Interviewer: How does a binder grip a site where small side chains and exposed backbone lie among charged residues? That is the problem posed by this VOC domain-containing protein from Actinomycetes.

The target sequence is: MSRFYHVCFVVPDLEAAMRDLSTAAAVEWREPMAASIGEWDYRIVFTAGGEPFIELIEAPPGGPWGDTDEPRFHHLGWWTSDIDAGTDRLAKAGFPQAFSGCPYGRPFAYHHIDSIGGHVELVGHGRQPSFIDAWNPGGDRMPAINEEAHPWNPSH

The starting nanobody is: QVQLVESGGGSVQAGGSLRLSCAASGSTDSLEMYGWFRQAPGKEREGVAALNPFEGTTYYADSVKGRFTVSLDNAKNTVYLQMNSLKPEDTALYYCAAALLFTNKPFEEKFYQYWGQGTQVTVSA

Structure prediction before any mutation:
């Protein structure tokens, strides 16, 4: 059984959310990083200490994360063996794509799941080495959804 | 961790060419962007060229377009900056940089986590 590797919240104040979670639950954080995708600059951070990770994103509204002026749950994330097959599978199952990083050279996508008020993120598993080096140095590889063996991949 | 080591700097007459190398070692599969920056005496450091190792996309500052070429040898984990038609204004300390996260703004230093020590390029009139 594949399992998610992170949960993400979009937050208007990254440091405030980091402090509150450290106070509430002794959460330890890596150093925030600046990043960009398309025209959008953002800041991102993950928890230290291995999976499952909490991800916080601070970003302007109107980008990949939609409205970001209020804190909210955004997504649960999974690694996938094949981002194109995975996104196709989710769309065919009735979960519309909200954003794809693929046109920007970033193999991830968000698919909206109405019943949880957020998204599933799929990330191409080829990006695991960069994730581990950035956010979980010395950590182990994580399992990925095998899109070829996935039990709901239909035959034609 | 990633280490970056530049080489290939030196002195050249205007109109000449140099090729800089940046050997990357460590967790190089984690890198999503390489950048070349330069800093002339008394000036702010500026980006001049960059490369996305996964897409092969290259980026150039207007001041070097058509004269500089960035490339990557994946087998050697080495990024090159070929500098042709050099001008005295190209005199600077040249830095190789690498980013853990991709950026569409390759000339902004804040997106790069790893930096080399720099290699001096001097172009005499």
């Amino acid at each position: 059984m594949s399992r998610f590797y992170h949960v993400c919240f979009v937050v208007p104040d990254l440091e405030a959310a980091m402090r509150d979670l450290s106070t509430a639950a002794a959460v330890e954080w890596r150093e925030p990083m600046a990043a960009s995708i398309g025209e959008w600059d953002y800041r991102i951070v993950f928890t230290a200490g291995g999976e499952p990770f909490i991800e916080l994103i601070e970003a302007p509204p109107g980008g990949p994360w939609g409205d970001t002026d209020e804190p909210r749950f955004h997504h649960l994330g999974w690694w996938t063996s094949d981002i194109d097959a995975g996104t196709d599978r989710l769309a065919k199952a009735g979960f519309p794509q909200a954003f794809s990083g693929c046109p920007y050279g970033r193999p991830f996508a968000y698919h909206h799941i109405d019943s949880i008020g957020g998204h599933v993120e799929l990330v191409g598993h080829g990006r695991q080495p960069s994730f581990i080096d950035a956010w979980n140095p010395g950590g182990d590889r994580m399992p990925a959804i095998n899109e070829e063996a996935h039990p709901w991949n239909p035959s034609h | 961790q990633v280490q970056l080591v530049e080489s290939g700097g030196g002195s050249v007459q205007a109109g000449g060419s140099l090729r800089l190398s940046c050997a990357a070692s460590g967790s190089t599969d984690s890198l999503e962007m390489y950048g070349w920056f330069r800093q002339a005496p008394g000036k702010e450091r500026e980006g001049v060229a960059a490369l996305n190792p996964f897409e092969g996309t290259t980026y150039y500052a207007d001041s070097v377009k058509g004269r500089f070429t960035v490339s990557l040898d994946n087998a050697k984990n080495t990024v090159y900056l070929q500098m042709n038609s050099l001008k005295p204004e190209d005199t600077a300390l040249y830095y190789c940089a690498a980013a853990l996260l991709f950026t569409n703004k390759p000339f902004e230093e804040k997106f790069y986590q790893y930096w080399g020590q720099g290699t001096q390029v001097t172009v005499s009139a």

Designer: It has to fit nonpolar surfaces closely while finding partners for polar groups. Every structure here is a computed model, and every outcome is a prediction rather than a measurement. Numbering is sequential along each chain, not by an antibody scheme.

Interviewer: What happens with lysine in place of Glu32 in the binder's CDR1 loop, plus leucine in place of Thr103 in CDR3?

Designer: The pair is predicted to diminish binding greatly. In the starting design, Glu32 forms a salt bridge with target Arg127, and Thr103 hydrogen-bonds to target Ser36. The mutant has no reliable placement. Charge repulsion and a lost hydroxyl could both contribute.

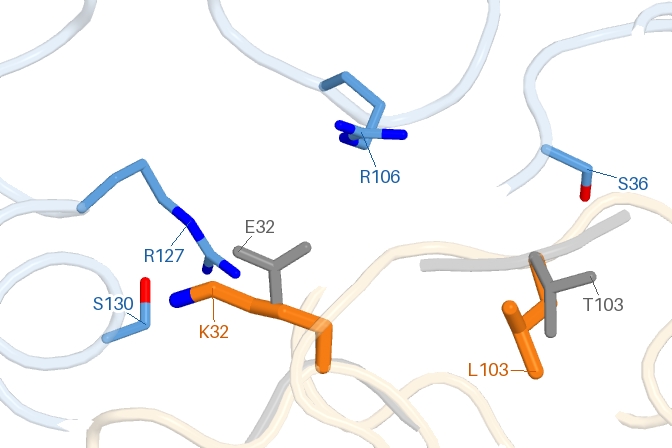
Lysine in place of Glu32 and leucine in place of Thr103, overlaid on the earlier pose near target Ser36 and Arg127, with old side chains gray, new ones orange and target residues blue. In every panel, a dashed line is a polar contact in that particular model; the description keeps to bonds found in a majority of the models.

Interviewer: And glutamine in place of both Leu100 and Lys110, in CDR3?

Designer: That comes out behind the start in the prediction. Leu100 rests against target Met33 and Ala134, while Lys110 pairs with target Asp41. The mutant's position is uncertain, so neither mutation can be singled out.

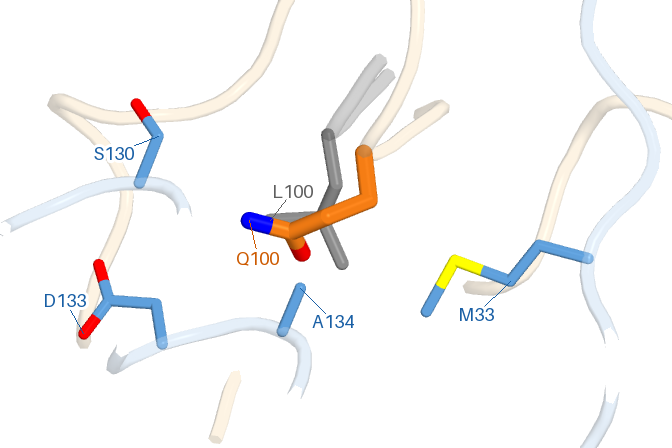
Glutamine in place of Leu100, near target Met33, Ser130, Asp133 and Ala134.

Interviewer: What about isoleucine in place of Phe54, in CDR2?

Designer: The prediction is essentially unchanged, and the start remains the running best. The ring lies against target Arg127, whereas isoleucine finds no lasting contact, suggesting that this interaction adds little.

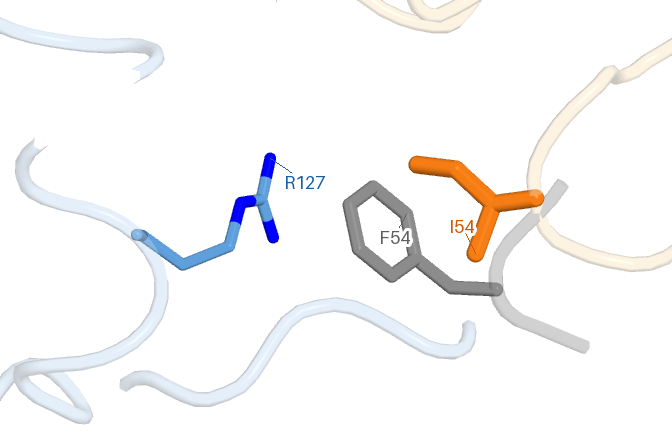
Isoleucine in place of Phe54, with target Arg127.

Interviewer: How does leucine in place of Phe111, in CDR3, fare?

Designer: It is a large predicted gain and becomes the running best. Phenylalanine covers Ala34, Ala35 and Ser36 on a target strand; leucine touches just the alanines. Elsewhere, binder Asp29 and Ser30 reach target Pro129, and Leu100 reaches target Asp133. Binder Ser27 loses its packing against Asp133, and Leu100 and Leu101 leave target Met33. The smaller side chain may let the nanobody settle better against the target helix.

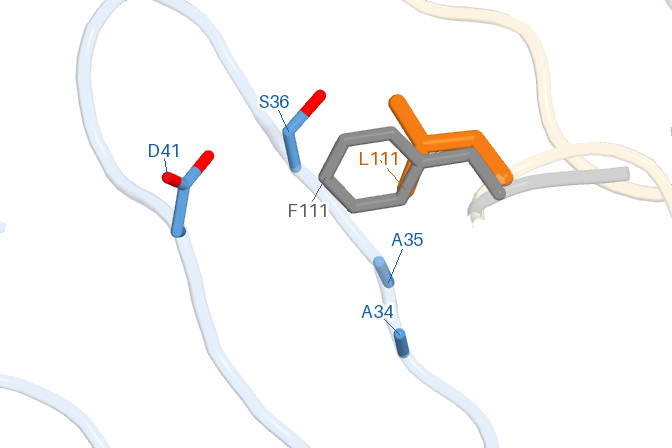
Leucine in place of Phe111, near target Ala34, Ala35 and Ser36.

Interviewer: On that background, what does methionine in place of Leu100 do?

Designer: It is computed to be strongly unfavorable. Leucine sits against Asp133 and Ala134 of the target helix, and the mutant yields no trustworthy complex. Methionine is also nonpolar, but longer and unbranched, so shape may matter here.

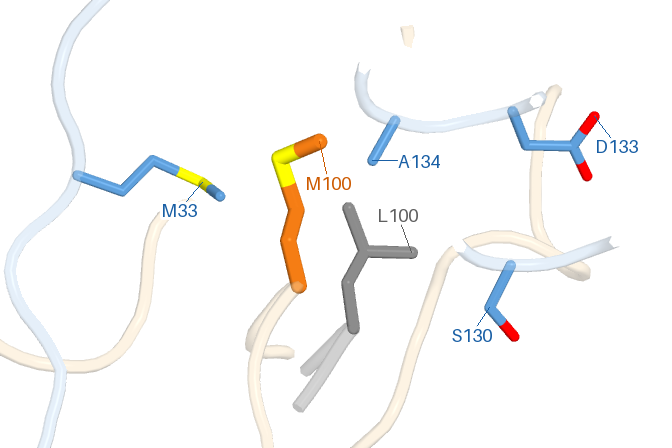
Methionine in place of Leu100, near target Asp133 and Ala134.

Interviewer: And tyrosine in place of Ser30, in CDR1, with phenylalanine in place of Leu100?

Designer: This mutant is far inferior by the score. Ser30 touches target Pro129, Ser130 and Asp133, but tyrosine meets Gly126 and Arg127 instead. Phenylalanine keeps leucine's partners and adds Ser130. The binder shifts: its Glu32 gains a salt bridge to target Arg106 and stops packing against Arg127, while its Asp29 and Leu101 lose contacts. The two rings may be too bulky together for the earlier fit.

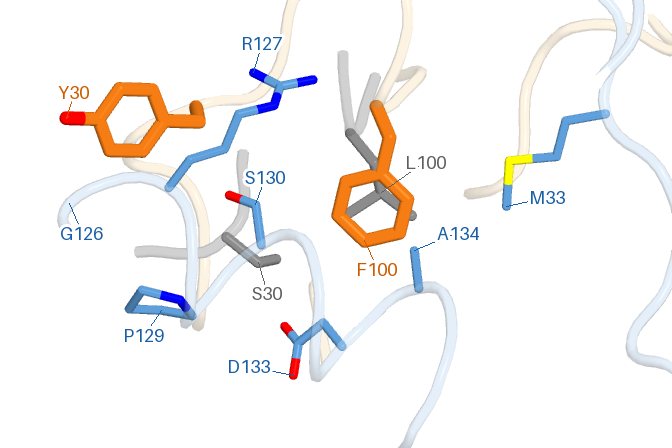
Tyrosine in place of Ser30 and phenylalanine in place of Leu100, near target Gly126, Arg127, Ser130 and Asp133.

Interviewer: What about glutamine in place of Asn104, in CDR3?

Designer: It is predicted to boost binding and is carried forward. Asparagine hydrogen-bonds to the backbone of target Gly38. Glutamine keeps that bond, adds one to the backbone of target Tyr104, and nestles against both residues. Its extra methylene probably lets the amide span the two loops.

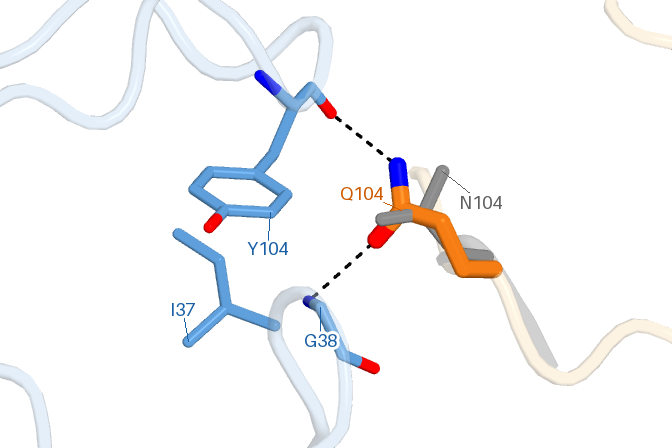
Glutamine in place of Asn104, near target Ile37, Gly38 and Tyr104.

Interviewer: Suppose we have threonine in place of Leu100 and valine in place of its neighbor Leu101?

Designer: The predicted loss is large. The leucines contact target Asp133 and Ala134, and target Arg106, respectively. Shorter side chains that branch next to the backbone may fit poorly, though there is no dependable pose to confirm it.

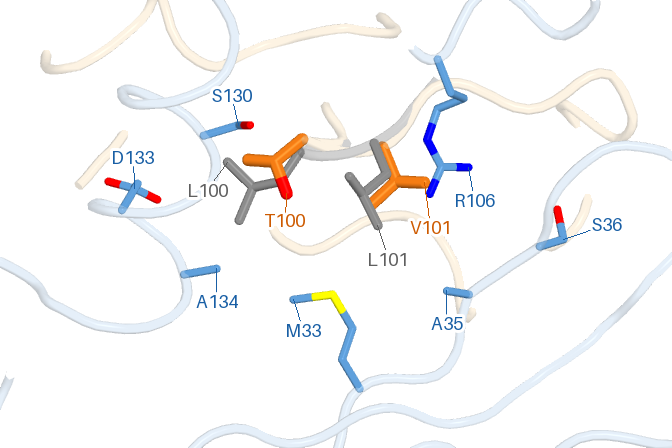
Threonine in place of Leu100 and valine in place of Leu101, overlaid on the earlier pose near target Arg106, Asp133 and Ala134.

Interviewer: And glutamine in place of Glu108, also in CDR3?

Designer: It comes out level in the prediction, so glutamate stays. Glu108 lies near the similarly negative target Asp41, which glutamine only grazes. Any repulsion there apparently costs little.

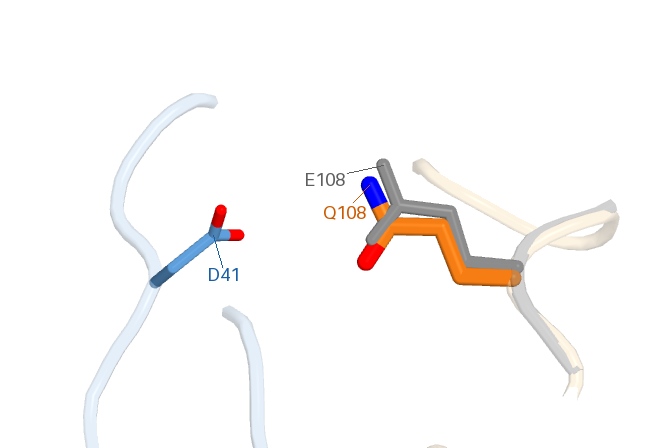
Glutamine in place of Glu108, with target Asp41.

Interviewer: What does proline in place of Leu100 do?

Designer: It falls far behind the running best in the prediction. Leucine's fit against target Asp133 and Ala134 gives way to an uncertain arrangement. Proline restricts the backbone and lacks an amide hydrogen, which could distort the loop.

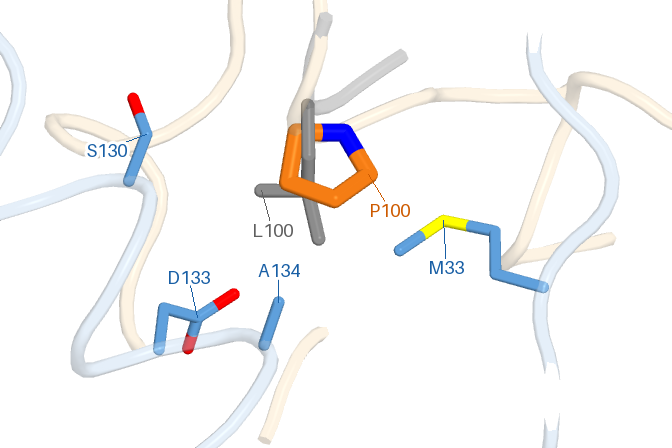
Proline in place of Leu100, near target Ser130, Asp133 and Ala134.

Interviewer: How about alanine in place of Ser30 and leucine in place of Met33, both in the binder's CDR1?

Designer: Together they are computed to be favorable, and both join the running best. Alanine keeps serine's contacts with target Pro129 and Asp133 but drops Ser130. Binder position 33 has no steady contact before or after, while Leu111 gains one with target Ser36. These small differences do not clearly explain the gain, and neither mutation can be credited alone.

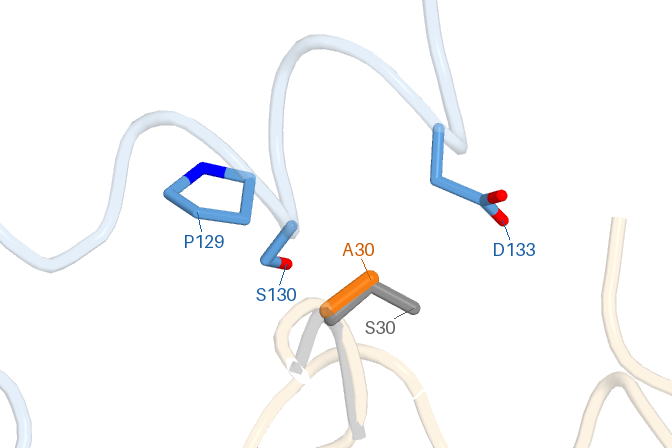
Alanine in place of Ser30, near target Pro129, Ser130 and Asp133.

Interviewer: And tryptophan in place of Tyr114, in CDR3?

Designer: That is predicted to diminish binding sharply. In the running best, tyrosine both touches and hydrogen-bonds to target Asp133. The mutant cannot be placed reliably; the missing hydroxyl or the larger ring could be responsible.

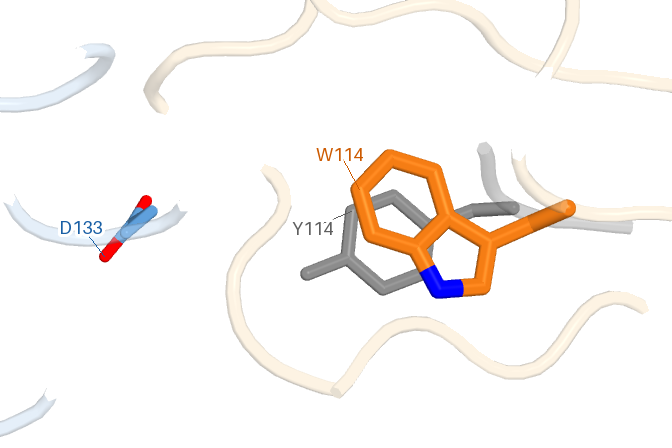
Tryptophan in place of Tyr114, with target Asp133.

Interviewer: What about glutamine in place of Leu100, by itself?

Designer: It is inferior by the score. Leucine contacts target Asp133 and Ala134 and now makes a backbone hydrogen bond to Ser130. Glutamine keeps Ala134 and bonds to Asp133, but loses that backbone bond. Although binder Glu32 gains a bond to Ser130, binder Gln104 loses its bonds to both target loops. A new local bond seems to come at a cost elsewhere.

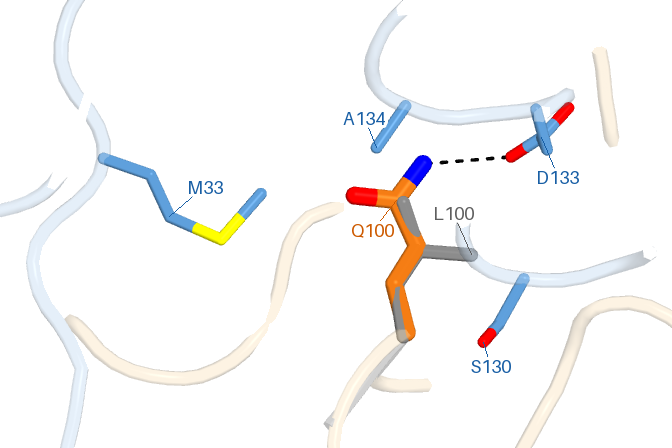
Glutamine in place of Leu100, near target Ser130, Asp133 and Ala134.

Interviewer: And valine in place of Lys110?

Designer: Predicted binding hardly moves, and lysine stays. In the running best it touches target Ala34, without its original salt bridge. Valine makes the same contact, so the charge appears dispensable.

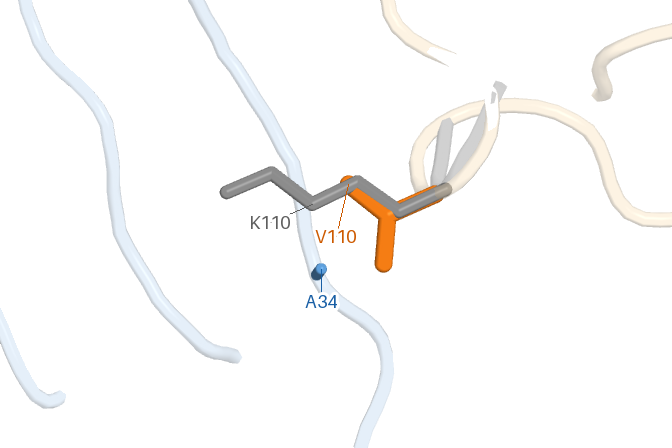
Valine in place of Lys110, with target Ala34.

Interviewer: How does asparagine in place of Leu100 fare?

Designer: It roughly ties by the score, so leucine is retained. Asparagine preserves the backbone bond to target Ser130 and the contact with Ala134, and hydrogen-bonds to Asp133. Binder Thr103 also gains packing against target Ser36. Asparagine resembles leucine in length and branching, which suggests that shape counts for more than polarity here.

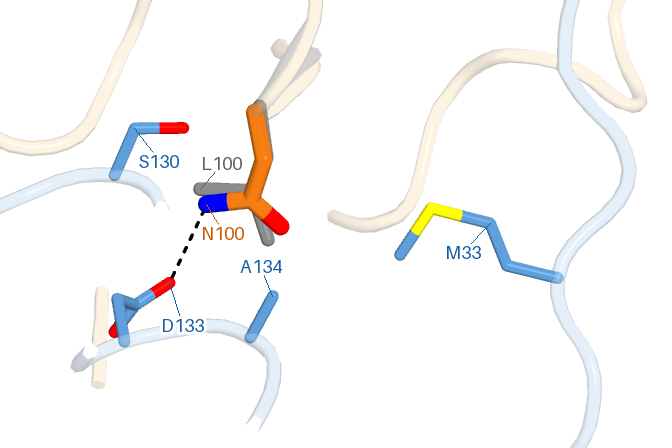
Asparagine in place of Leu100, near target Ser130, Asp133 and Ala134.

Interviewer: What about aspartate in place of Leu101?

Designer: It brings a large predicted loss. Leucine lies against target Arg106, and although aspartate might be expected to pair with arginine, no convincing complex emerges. Nonpolar packing may be what matters, and stripping water from a carboxylate is costly.

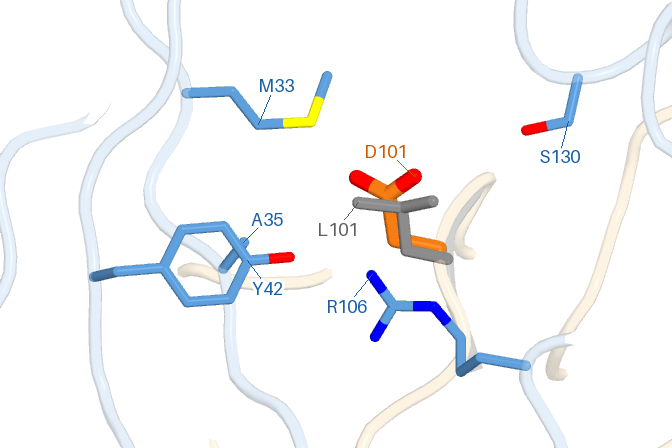
Aspartate in place of Leu101, overlaid on the earlier pose near target Met33, Ala35, Tyr42 and Arg106.

Interviewer: Which design is best overall?

Designer: The one with alanine in place of Ser30, leucine in place of Met33, glutamine in place of Asn104 and leucine in place of Phe111. It comes out far ahead of the start in the prediction, with a confidently modelled interface.

Its sequence is: QVQLVESGGGSVQAGGSLRLSCAASGSTDALELYGWFRQAPGKEREGVAALNPFEGTTYYADSVKGRFTVSLDNAKNTVYLQMNSLKPEDTALYYCAAALLFTQKPFEEKLYQYWGQGTQVTVSA

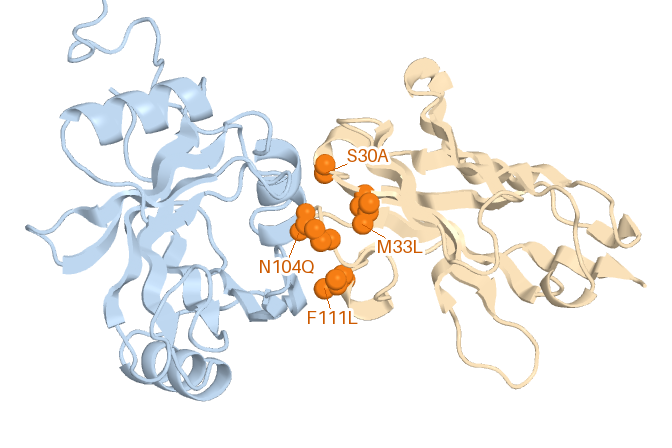
The whole final complex, with the target pale blue, the binder pale orange and side chains that differ from the start as orange spheres.

Interviewer: So what does this target want from a binder?

Designer: The predictions favor leucine over phenylalanine at binder position 111, against the target's Ala34 to Ser36 strand, and glutamine at 104 to reach the backbone of two target loops. Along the target helix, they favor leucine or similarly shaped asparagine at binder position 100, tyrosine at 114, and alanine at 30 when accompanied by leucine at 33. Binder Leu101 is worth keeping against target Arg106. So are binder Glu32 and Thr103, facing target Arg127 and Ser36, though their evidence comes from a joint change. Binder positions 54, 108 and 110 look more tolerant.

The predictions disfavor methionine, glutamine or proline at 100, aspartate at 101 and tryptophan at 114, as well as paired aromatic rings at 30 and 100, or threonine and valine together at 100 and 101.